Reshaping a minibinder against a Legionellales DNA primase

A phenylalanine on a helix of DNA primase from Legionellales stands out in this binding site, where the first and second helices of a 78-residue minibinder meet around its ring. Nearby loops are rich in lysine and arginine. All structures and binding outcomes here come from computation, not measurement.

Target sequence, possibly one domain of the protein: MRNKMNRFKKKFNRDSLPNPGQYFREQGLKLTGGGEWKSALCPFHADTNPSLRLRLDSGGFRCMSCGVHGGDVLAFHMQLYKIDFITAAKQLGAWEDRP

Starting binder: SEEIEGLINYLEDTLDEGYSKEEYEGMAEMALKVLKKVLAKKAPPPPPKPPPPPGASPEEWKDFMRYLIELMEEILEQ

Structure prediction before any mutation:
Amino acid sequence: MRNKMNRFKKKFNRDSLPNPGQYFREQGLKLTGGGEWKSALCPFHADTNPSLRLRLDSGGFRCMSCGVHGGDVLAFHMQLYKIDFITAAKQLGAWEDRP
Amino acid sequence: SEEIEGLINYLEDTLDEGYSKEEYEGMAEMALKVLKKVLAKKAPPPPPKPPPPPGASPEEWKDFMRYLIELMEEILEQ
């Protein structure tokens, strides 16, 4: 019988998420532009102009054409591959799976 | 439920950061969506309070995220 007193063992660790710039390039995105928001062709719809805006600090994203958005690479990964929170966290190396 | 525990960790890891309002909005929205999905697997619970409106400040989004953490901690104690 497990006791859930004050705190449980940490399951997710943000520091273990991949670097956003490297992650986006590995997904095949070509990042352009300066400033806080980079631009890319949106992988969520048939995009002919770079409508996707991306931040490299967290991986926050928003497409100005189709409206898809999220706060970090985890949200991006979940939406791109249509997978749940735990599965995405495991694939990105951010889930603590040790017993 | 380890999904709820992971979701608490996810939100707590963001609270001392200086993310933009857009980033905090997306983080809070994703967490709420995941939580609603977990809750829908049980008898219909009372819904969480609504999130702040679009364009709310980073601090308003962080306050909402603190509320979600408290709600999830109460769920874990049941």
């Amino acid at each position: 019988m497990r006791n859930k007193m004050n705190r449980f063992k940490k399951k997710f660790n943000r520091d273990s998420l991949p670097n956003p710039g490297q992650y986006f390039r590995e997904q095949g995105l070509k990042l352009t532009g300066g400033g806080e928001w980079k631009s890319a062709l949106c992988p969520f719809h048939a995009d002919t102009n770079p409508s996707l805006r991306l931040r490299l600090d967290s991986g926050g994203f928003r497409c100005m054409s189709c409206g898809v958005h999220g706060g970090d690479v985890l949200a991006f990964h979940m939406q791109l591959y249509k997978i749940d929170f735990i599965t995405a966290a495991k694939q990105l190396g951010a889930w603590e799976d040790r017993p | 439920s380890e999904e709820i525990e992971g979701l608490i960790n996810y939100l707590e890891d963001t609270l001392d950061e200086g993310y933009s309002k857009e980033e905090y909005e997306g983080m809070a929205e994703m967490a709420l969506k995941v939580l609603k999905k977990v809750l829908a697997k049980k008898a219909p619970p009372p819904p969480p309070k609504p999130p702040p409106p679009p364009g709310a400040s980073p601090e308003e989004w962080k306050d909402f995220m603190r509320y979600l953490i408290e709600l999830m901690e109460e769920i874990l104690e049941q």

That phenylalanine is the target's Phe85, touched by the binder's Leu7, Tyr10, Met30 and Val34. Each mutant is compared with the parent, the best design so far. Replaced residues always belong to the binder, and the partners they touch belong to the target.

1. Glu23→Thr + Met27→Ile + Phe64→Tyr. In helix 2, Glu23 forms a salt bridge with the target's Arg55 and a hydrogen bond with Ser58, but lies near the like-charged Asp57. Met27 rests on Gly71, and Phe64 in helix 3 has no steady partner. The predicted effect on binding is neutral, so the parent stays. Thr23 keeps the hydrogen bond and joins Ile27 against Gly71, while Tyr64 makes no contact. Losing an attraction and a repulsion together may even out.

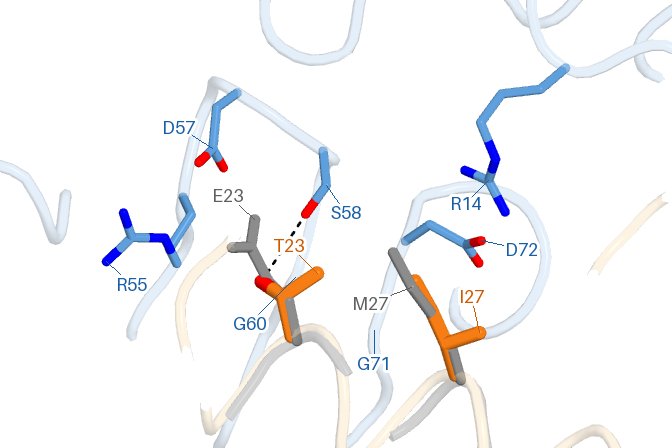
Glu23→Thr + Met27→Ile near the target's Arg55, Asp57, Ser58 and Gly71, with old side chains gray, new ones orange and target residues blue. Dashes in these pictures mark polar contacts in a single prediction; the text goes by what most predictions agree on, which may be fewer bonds.

2. Lys21→Pro + Glu23→Thr + Met27→Ile. The same replacements beside the target's Ser58 and Gly71 now accompany one at Lys21, a helix 2 residue without a partner. This mutant is predicted to bind about as well as the parent, which is retained. Ile27 again meets Gly71, but Thr23 only grazes the surface and Pro21 touches nothing. New binder contacts with the target's Arg14 may offset those lost at Trp37 and Phe85.

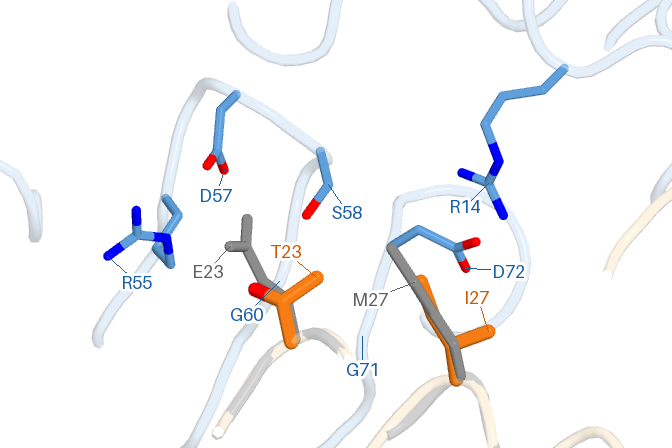
Glu23→Thr + Met27→Ile with the target's Arg14, Arg55, Ser58 and Gly71.

3. Glu12→Ile + Glu22→Asp + Glu73→Ala. Glu12 in helix 1 and Glu73 in helix 3 both pair with the target's Arg7, while Glu22 in helix 2 leans on Trp37. Applied together, these replacements yield a looser binder in the prediction and are dropped. Ile12 and Ala73 have no partners, Asp22 hardly reaches Trp37, and the binder's Glu5 loses its salt bridge to Lys11. Stripping both acids from Arg7 is a plausible cause.

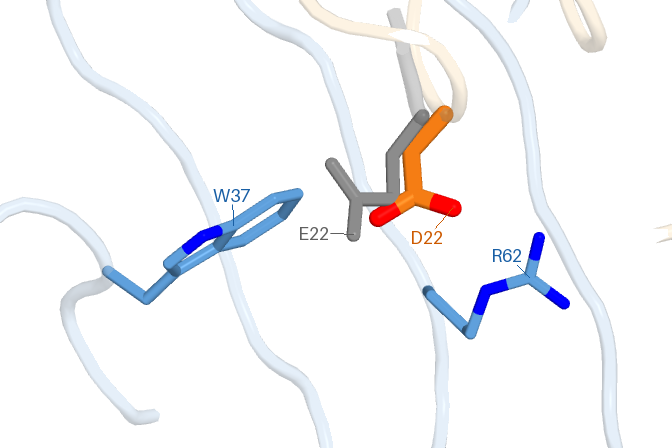
Glu22→Asp beside the target's Trp37 and Arg62.

4. Thr14→Ala + Glu23→Thr + Lys36→Leu. Thr14 in helix 1 lies against the target's Arg14, Glu23 sits by Arg55, Asp57 and Ser58, and Lys36 in helix 2 makes no contact. Swap these in and the binder is predicted to end up stronger, becoming the new parent. Thr23 settles on Gly71 and Leu36 has no partner. Ala14 scarcely touches Arg14, which now meets the binder's Tyr10 through packing and a backbone hydrogen bond. The smaller alanine may make room, though no replacement is isolated, and Thr23 brought no predicted gain in earlier combinations.

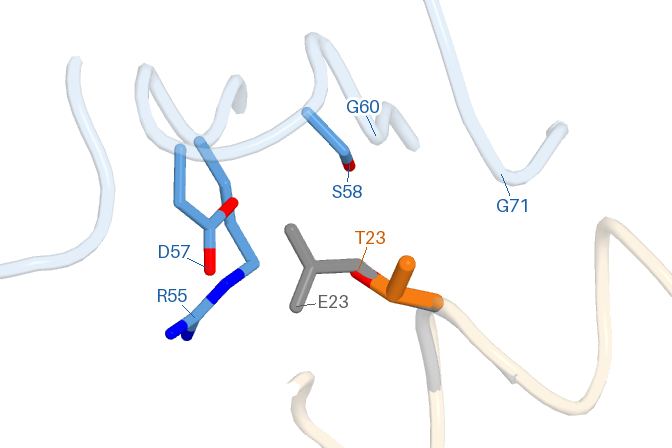
Glu23→Thr among the target's Arg55, Asp57, Ser58 and Gly71.

5. Asp16→Lys + Met27→Ile + Pro45→Gln. In this parent, Met27 spreads across the target's Arg14, Gly71 and Asp72. Asp16 in helix 1 and Pro45 in a loop have no steady partners. The computed effect on binding is favorable, and this mutant becomes the parent. Ile27 touches only Gly71, Gln45 touches nothing, and Lys16 approaches the like-charged Lys10. The binder's Met30 trades Phe85 for Leu74, and its Tyr10 lets go of Arg14. These contacts do not readily explain the gain.

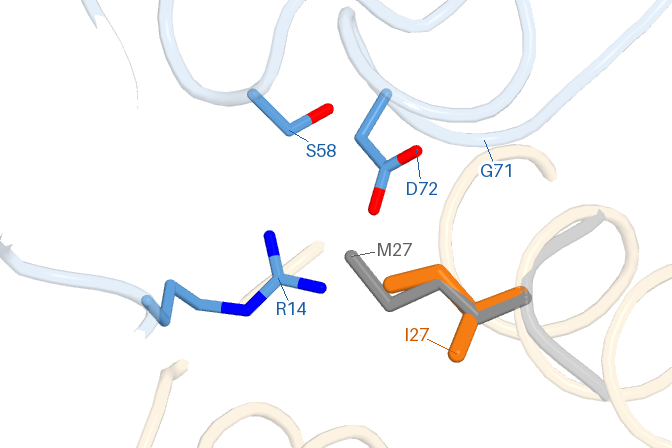
Met27→Ile near the target's Arg14, Gly71 and Asp72.

6. Glu22→Asp + Phe64→Tyr + Glu77→Ala. Glu22 rests on the target's Trp37. In helix 3, Phe64 has no partner and Glu77 just brushes Arg2. The mutant is predicted to be as good a binder as the parent, which stays. Asp22 still reaches Trp37, while Tyr64 and Ala77 make no contact. The shorter acid seems adequate here, which points suspicion in mutant 3 toward the replacements around Arg7.

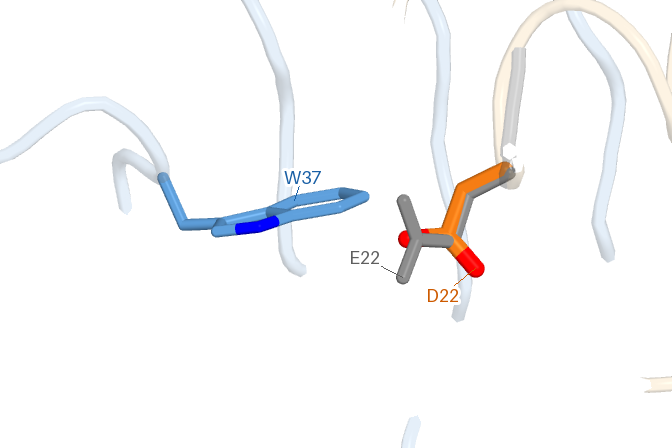
Glu22→Asp next to the target's Trp37.

7. Asn9→Gln + Ser20→Trp + Thr23→Arg. Asn9 in helix 1 hydrogen-bonds to the backbone of the target's Lys11 and Phe12. Ser20, in a loop, grazes Arg55, and Thr23 bonds to Ser58 and touches Gly71. These replacements yield a far looser binder in the model and are discarded. Gln9 keeps the backbone bonds but stops packing on Phe12. Trp20 spreads over Trp37, Arg55 and Gly60, while the binder's Tyr19 loses Asp57 and Ser58. Arg23 bonds to the Gly71 backbone but nears the positive Arg14. Crowding and repulsion may outweigh the added contacts.

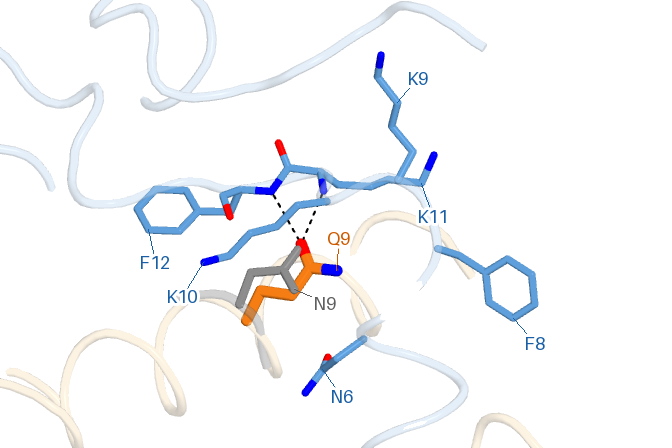
Asn9→Gln along the target's Lys10, Lys11 and Phe12.

8. Val34→Thr + Val38→Ala + Glu77→Ala. In helix 2, Val34 touches the target's Phe85 and Val38 has no partner, while Glu77 skims Arg2. With these swapped in, the binder is expected to bind much like the parent, which is kept. Thr34 holds the Phe85 contact, the binder's Met30 regains it, and neither alanine touches the target. Threonine's valine-like branching probably preserves the fit.

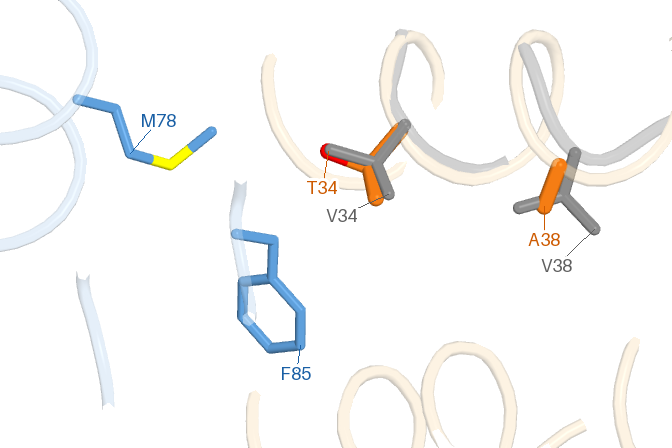
Val34→Thr + Val38→Ala near the target's Met78 and Phe85.

9. Ile8→His + Glu29→Gln + Glu74→Asn. Ile8 in helix 1 lies on the target's Phe8, Glu29 in helix 2 hydrogen-bonds to His69, and Glu74 in helix 3 grazes Arg2. The modelled effect on binding is neutral, leaving the parent in place. His8 and Asn74 lack partners, and the target's Lys11 pairs with the binder's Glu2 instead of Glu5. Gln29 keeps the His69 bond, suggesting that this interaction needs no negative charge.

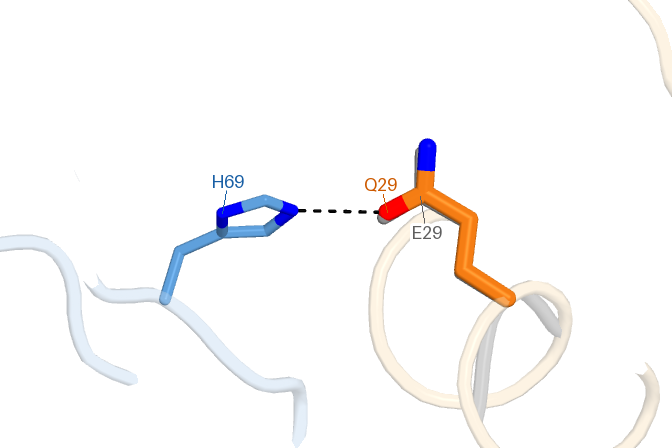
Glu29→Gln beside the target's His69.

10. Glu2→Pro + Ile27→Val + Glu73→Lys. Glu2, at the start of helix 1, touches the target's Trp95. Ile27 covers Gly71, and Glu73 pairs with Arg7. Predicted binding matches that of the parent, which stays. Pro2 meets Ile86 as well as Trp95, and Val27 still reaches Gly71. Lys73 has no partner, and helix 1 loses contacts with Phe8 and a salt bridge to Lys11. The Glu73 salt bridge looks dispensable, perhaps because the binder's Glu12 remains available to Arg7.

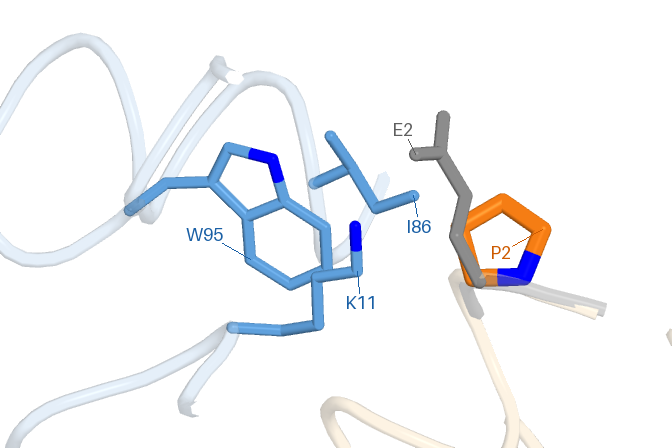
Glu2→Pro near the target's Lys11, Ile86 and Trp95.

11. Asn9→Ala + Thr23→Ile + Glu73→Gln. Asn9 bonds to the target's backbone at Lys11 and Phe12, Thr23 bonds to Ser58, and Glu73 pairs with Arg7. The replacements yield a binder predicted to be equivalent to the parent and are not carried forward. All those polar links disappear. Ala9 still touches Phe12, Gln73 has no partner, and Ile23 lies across Arg55, Gly60 and Gly71. Nonpolar packing on this glycine-rich surface may compensate.

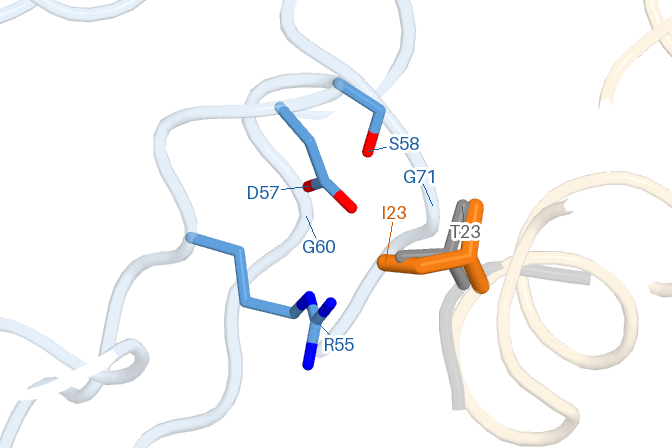
Thr23→Ile against the target's Arg55, Gly60 and Gly71.

12. Asn9→Ile + Tyr10→Val + Asp13→Met. In helix 1, Asn9 follows the target's Lys10 to Phe12 stretch. Tyr10 nestles among Phe12, Leu74 and Phe85 and hydrogen-bonds to Asp72, while Asp13 pairs with Lys10 and bonds to the Arg14 backbone. Swap these in and the binder is predicted to end up far weaker, so the parent stays. No reliable bound arrangement emerges, leaving the new contacts unknown. Since alanine was tolerated at position 9, losing the tyrosine ring or the aspartate is a likely cause, though isoleucine's bulk could contribute.

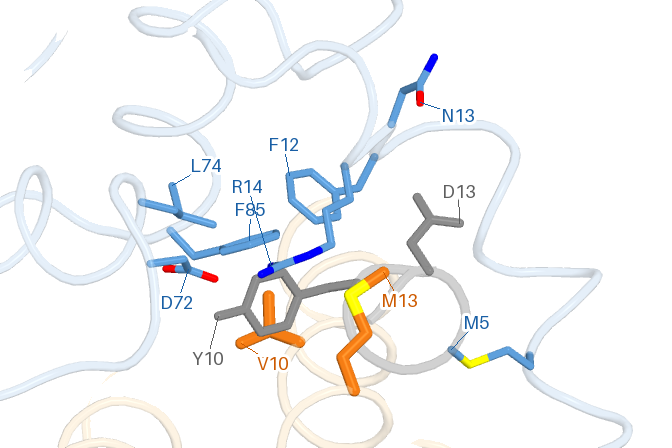
Tyr10→Val + Asp13→Met with the target's Phe12, Arg14, Asp72, Leu74 and Phe85.

13. Glu22→Asp + Pro47→Lys + Glu77→Ala. Glu22 leans on the target's Trp37, Pro47 sits in a loop without a partner, and Glu77 brushes Arg2. The predicted effect is neutral, and the parent is retained. Asp22 again keeps the Trp37 contact, while Lys47 and Ala77 touch nothing, so the interface has little reason to change.

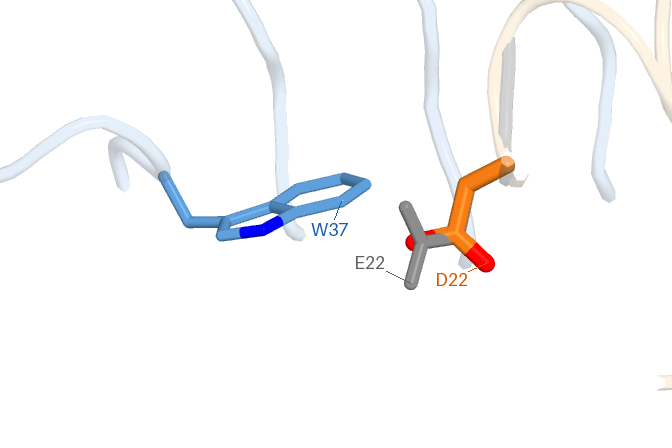
Glu22→Asp alongside the target's Trp37.

14. Glu3→Leu + Glu5→Pro + Ser20→Thr. In helix 1, Glu3 touches the target's Ile86, and Glu5 rests on Phe8 while pairing with Lys11. Ser20 grazes Arg55. This mutant is computed to bind as well as the parent, which stays. Leu3 reaches both Phe85 and Ile86, Pro5 keeps only Phe8, and Thr20 remains marginal. Extra hydrophobic contact may balance the lost salt bridge.

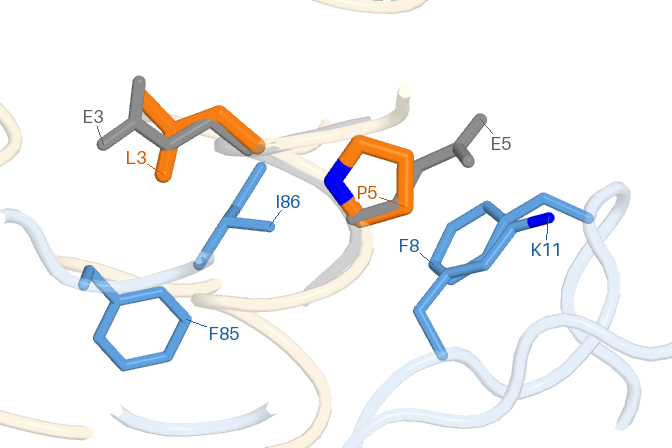
Glu3→Leu + Glu5→Pro near the target's Phe8, Lys11, Phe85 and Ile86.

15. Glu2→Phe + Glu3→Asp + Glu29→Lys. Glu2 and Glu3 touch the target's Trp95 and Ile86 respectively, and Glu29 bonds to His69. Together the replacements yield a much looser binder in the prediction and are set aside. The binder shifts on the target: Phe2 takes over Ile86, Asp3 pairs with Lys11, and Lys29 has no partner. The binder's Glu5 and Ile8 leave Phe8. A displaced helix 1 and the missing His69 bond may both contribute.

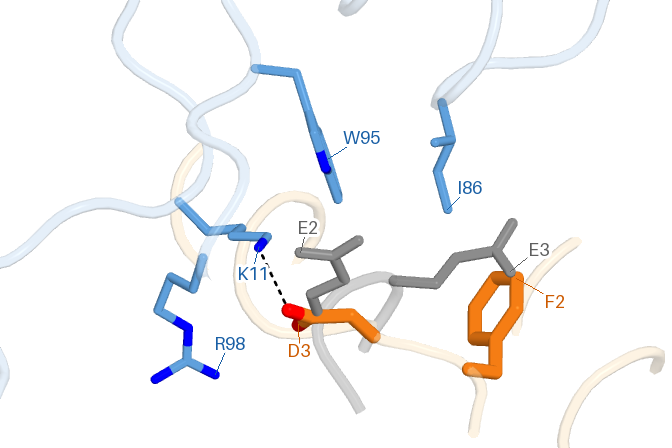
Glu2→Phe + Glu3→Asp near the target's Lys11, Ile86 and Trp95, with the old binder laid onto the new pose.

16. Glu2→Asp + Pro47→Lys + Glu77→Ala. Glu2 lies on the target's Trp95, Pro47 has no partner, and Glu77 skims Arg2. With these swapped in, the binder is expected to behave just like the parent, which is kept. Asp2 maintains the Trp95 contact, and Lys47 and Ala77 make none. As proline also suggested, a compact side chain seems sufficient at position 2.

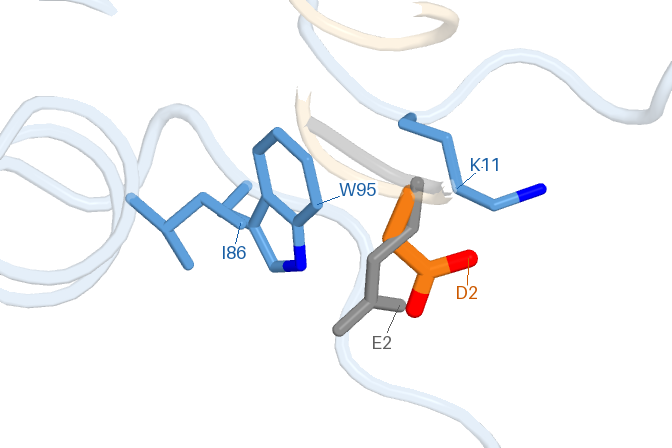
Glu2→Asp near the target's Lys11, Ile86 and Trp95.

17. Val34→Thr + Glu59→Gln + Glu74→Arg. Val34 touches the target's Phe85. In helix 3, Glu59 has no partner and Glu74 grazes Arg2. The predicted effect on binding is neutral, and the parent stays. Thr34 and the binder's Met30 both meet Phe85, while Gln59 and Arg74 touch nothing. Shape again seems to matter more than polarity at position 34.

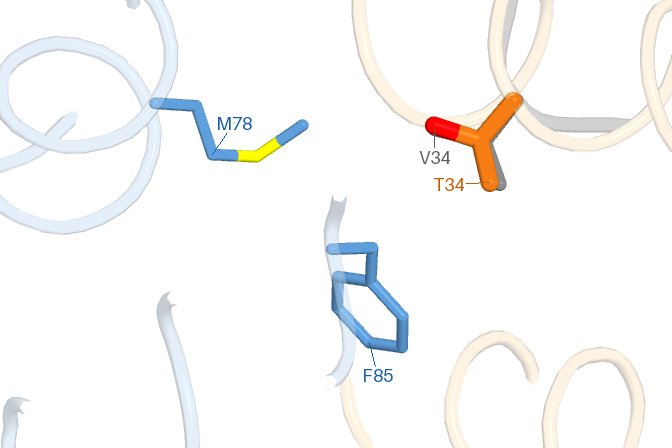
Val34→Thr beside the target's Met78 and Phe85.

The best design is mutant 5, carrying Thr14→Ala + Asp16→Lys + Glu23→Thr + Met27→Ile + Lys36→Leu + Pro45→Gln. Its interface is modelled with confidence, and it is predicted to bind far better than the starting design.

Final binder: SEEIEGLINYLEDALKEGYSKETYEGIAEMALKVLLKVLAKKAPQPPPKPPPPPGASPEEWKDFMRYLIELMEEILEQ

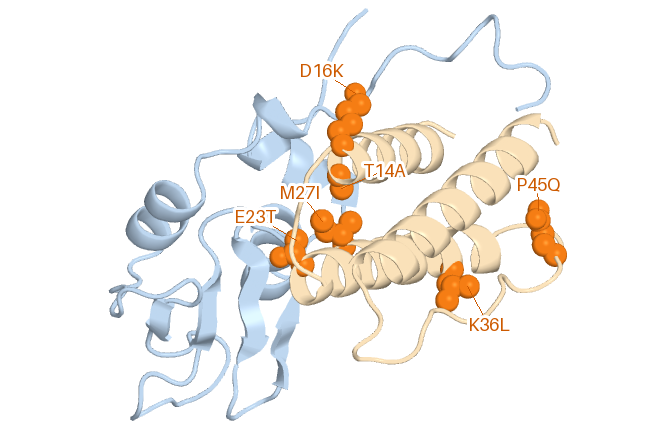
The final complex, with the target pale blue, the binder pale orange and side chains that differ from the start as orange spheres.

The predictions favor a binder anchored by helix 1, although grouped replacements leave individual roles uncertain. The binder's Tyr10 offers an aromatic ring to the target's Phe12, Leu74 and Phe85 and a hydrogen bond to Asp72. Its Asp13 supplies an acid for Lys10, and Arg7 appears to need an acid too, with Glu12 sufficing. Binder residues Leu7, Met30 and a branched residue at 34 cover the hydrophobic patch of Leu74, Met78 and Phe85.

Elsewhere on the binder, the predictions favor asparagine or alanine at 9, alanine at 14, compact uncharged residues at 23 and 27 against the target's Gly71, and glutamate or glutamine at 29 for His69. Either acid serves at 22 against Trp37. They argue against replacing Tyr10 and Asp13 together or removing both acids from Arg7. Bulky residues at 2, 9 or 20, aspartate at 3 and positive charges at 23 or 29 also call for caution, since they appear only in combinations predicted to bind far more weakly.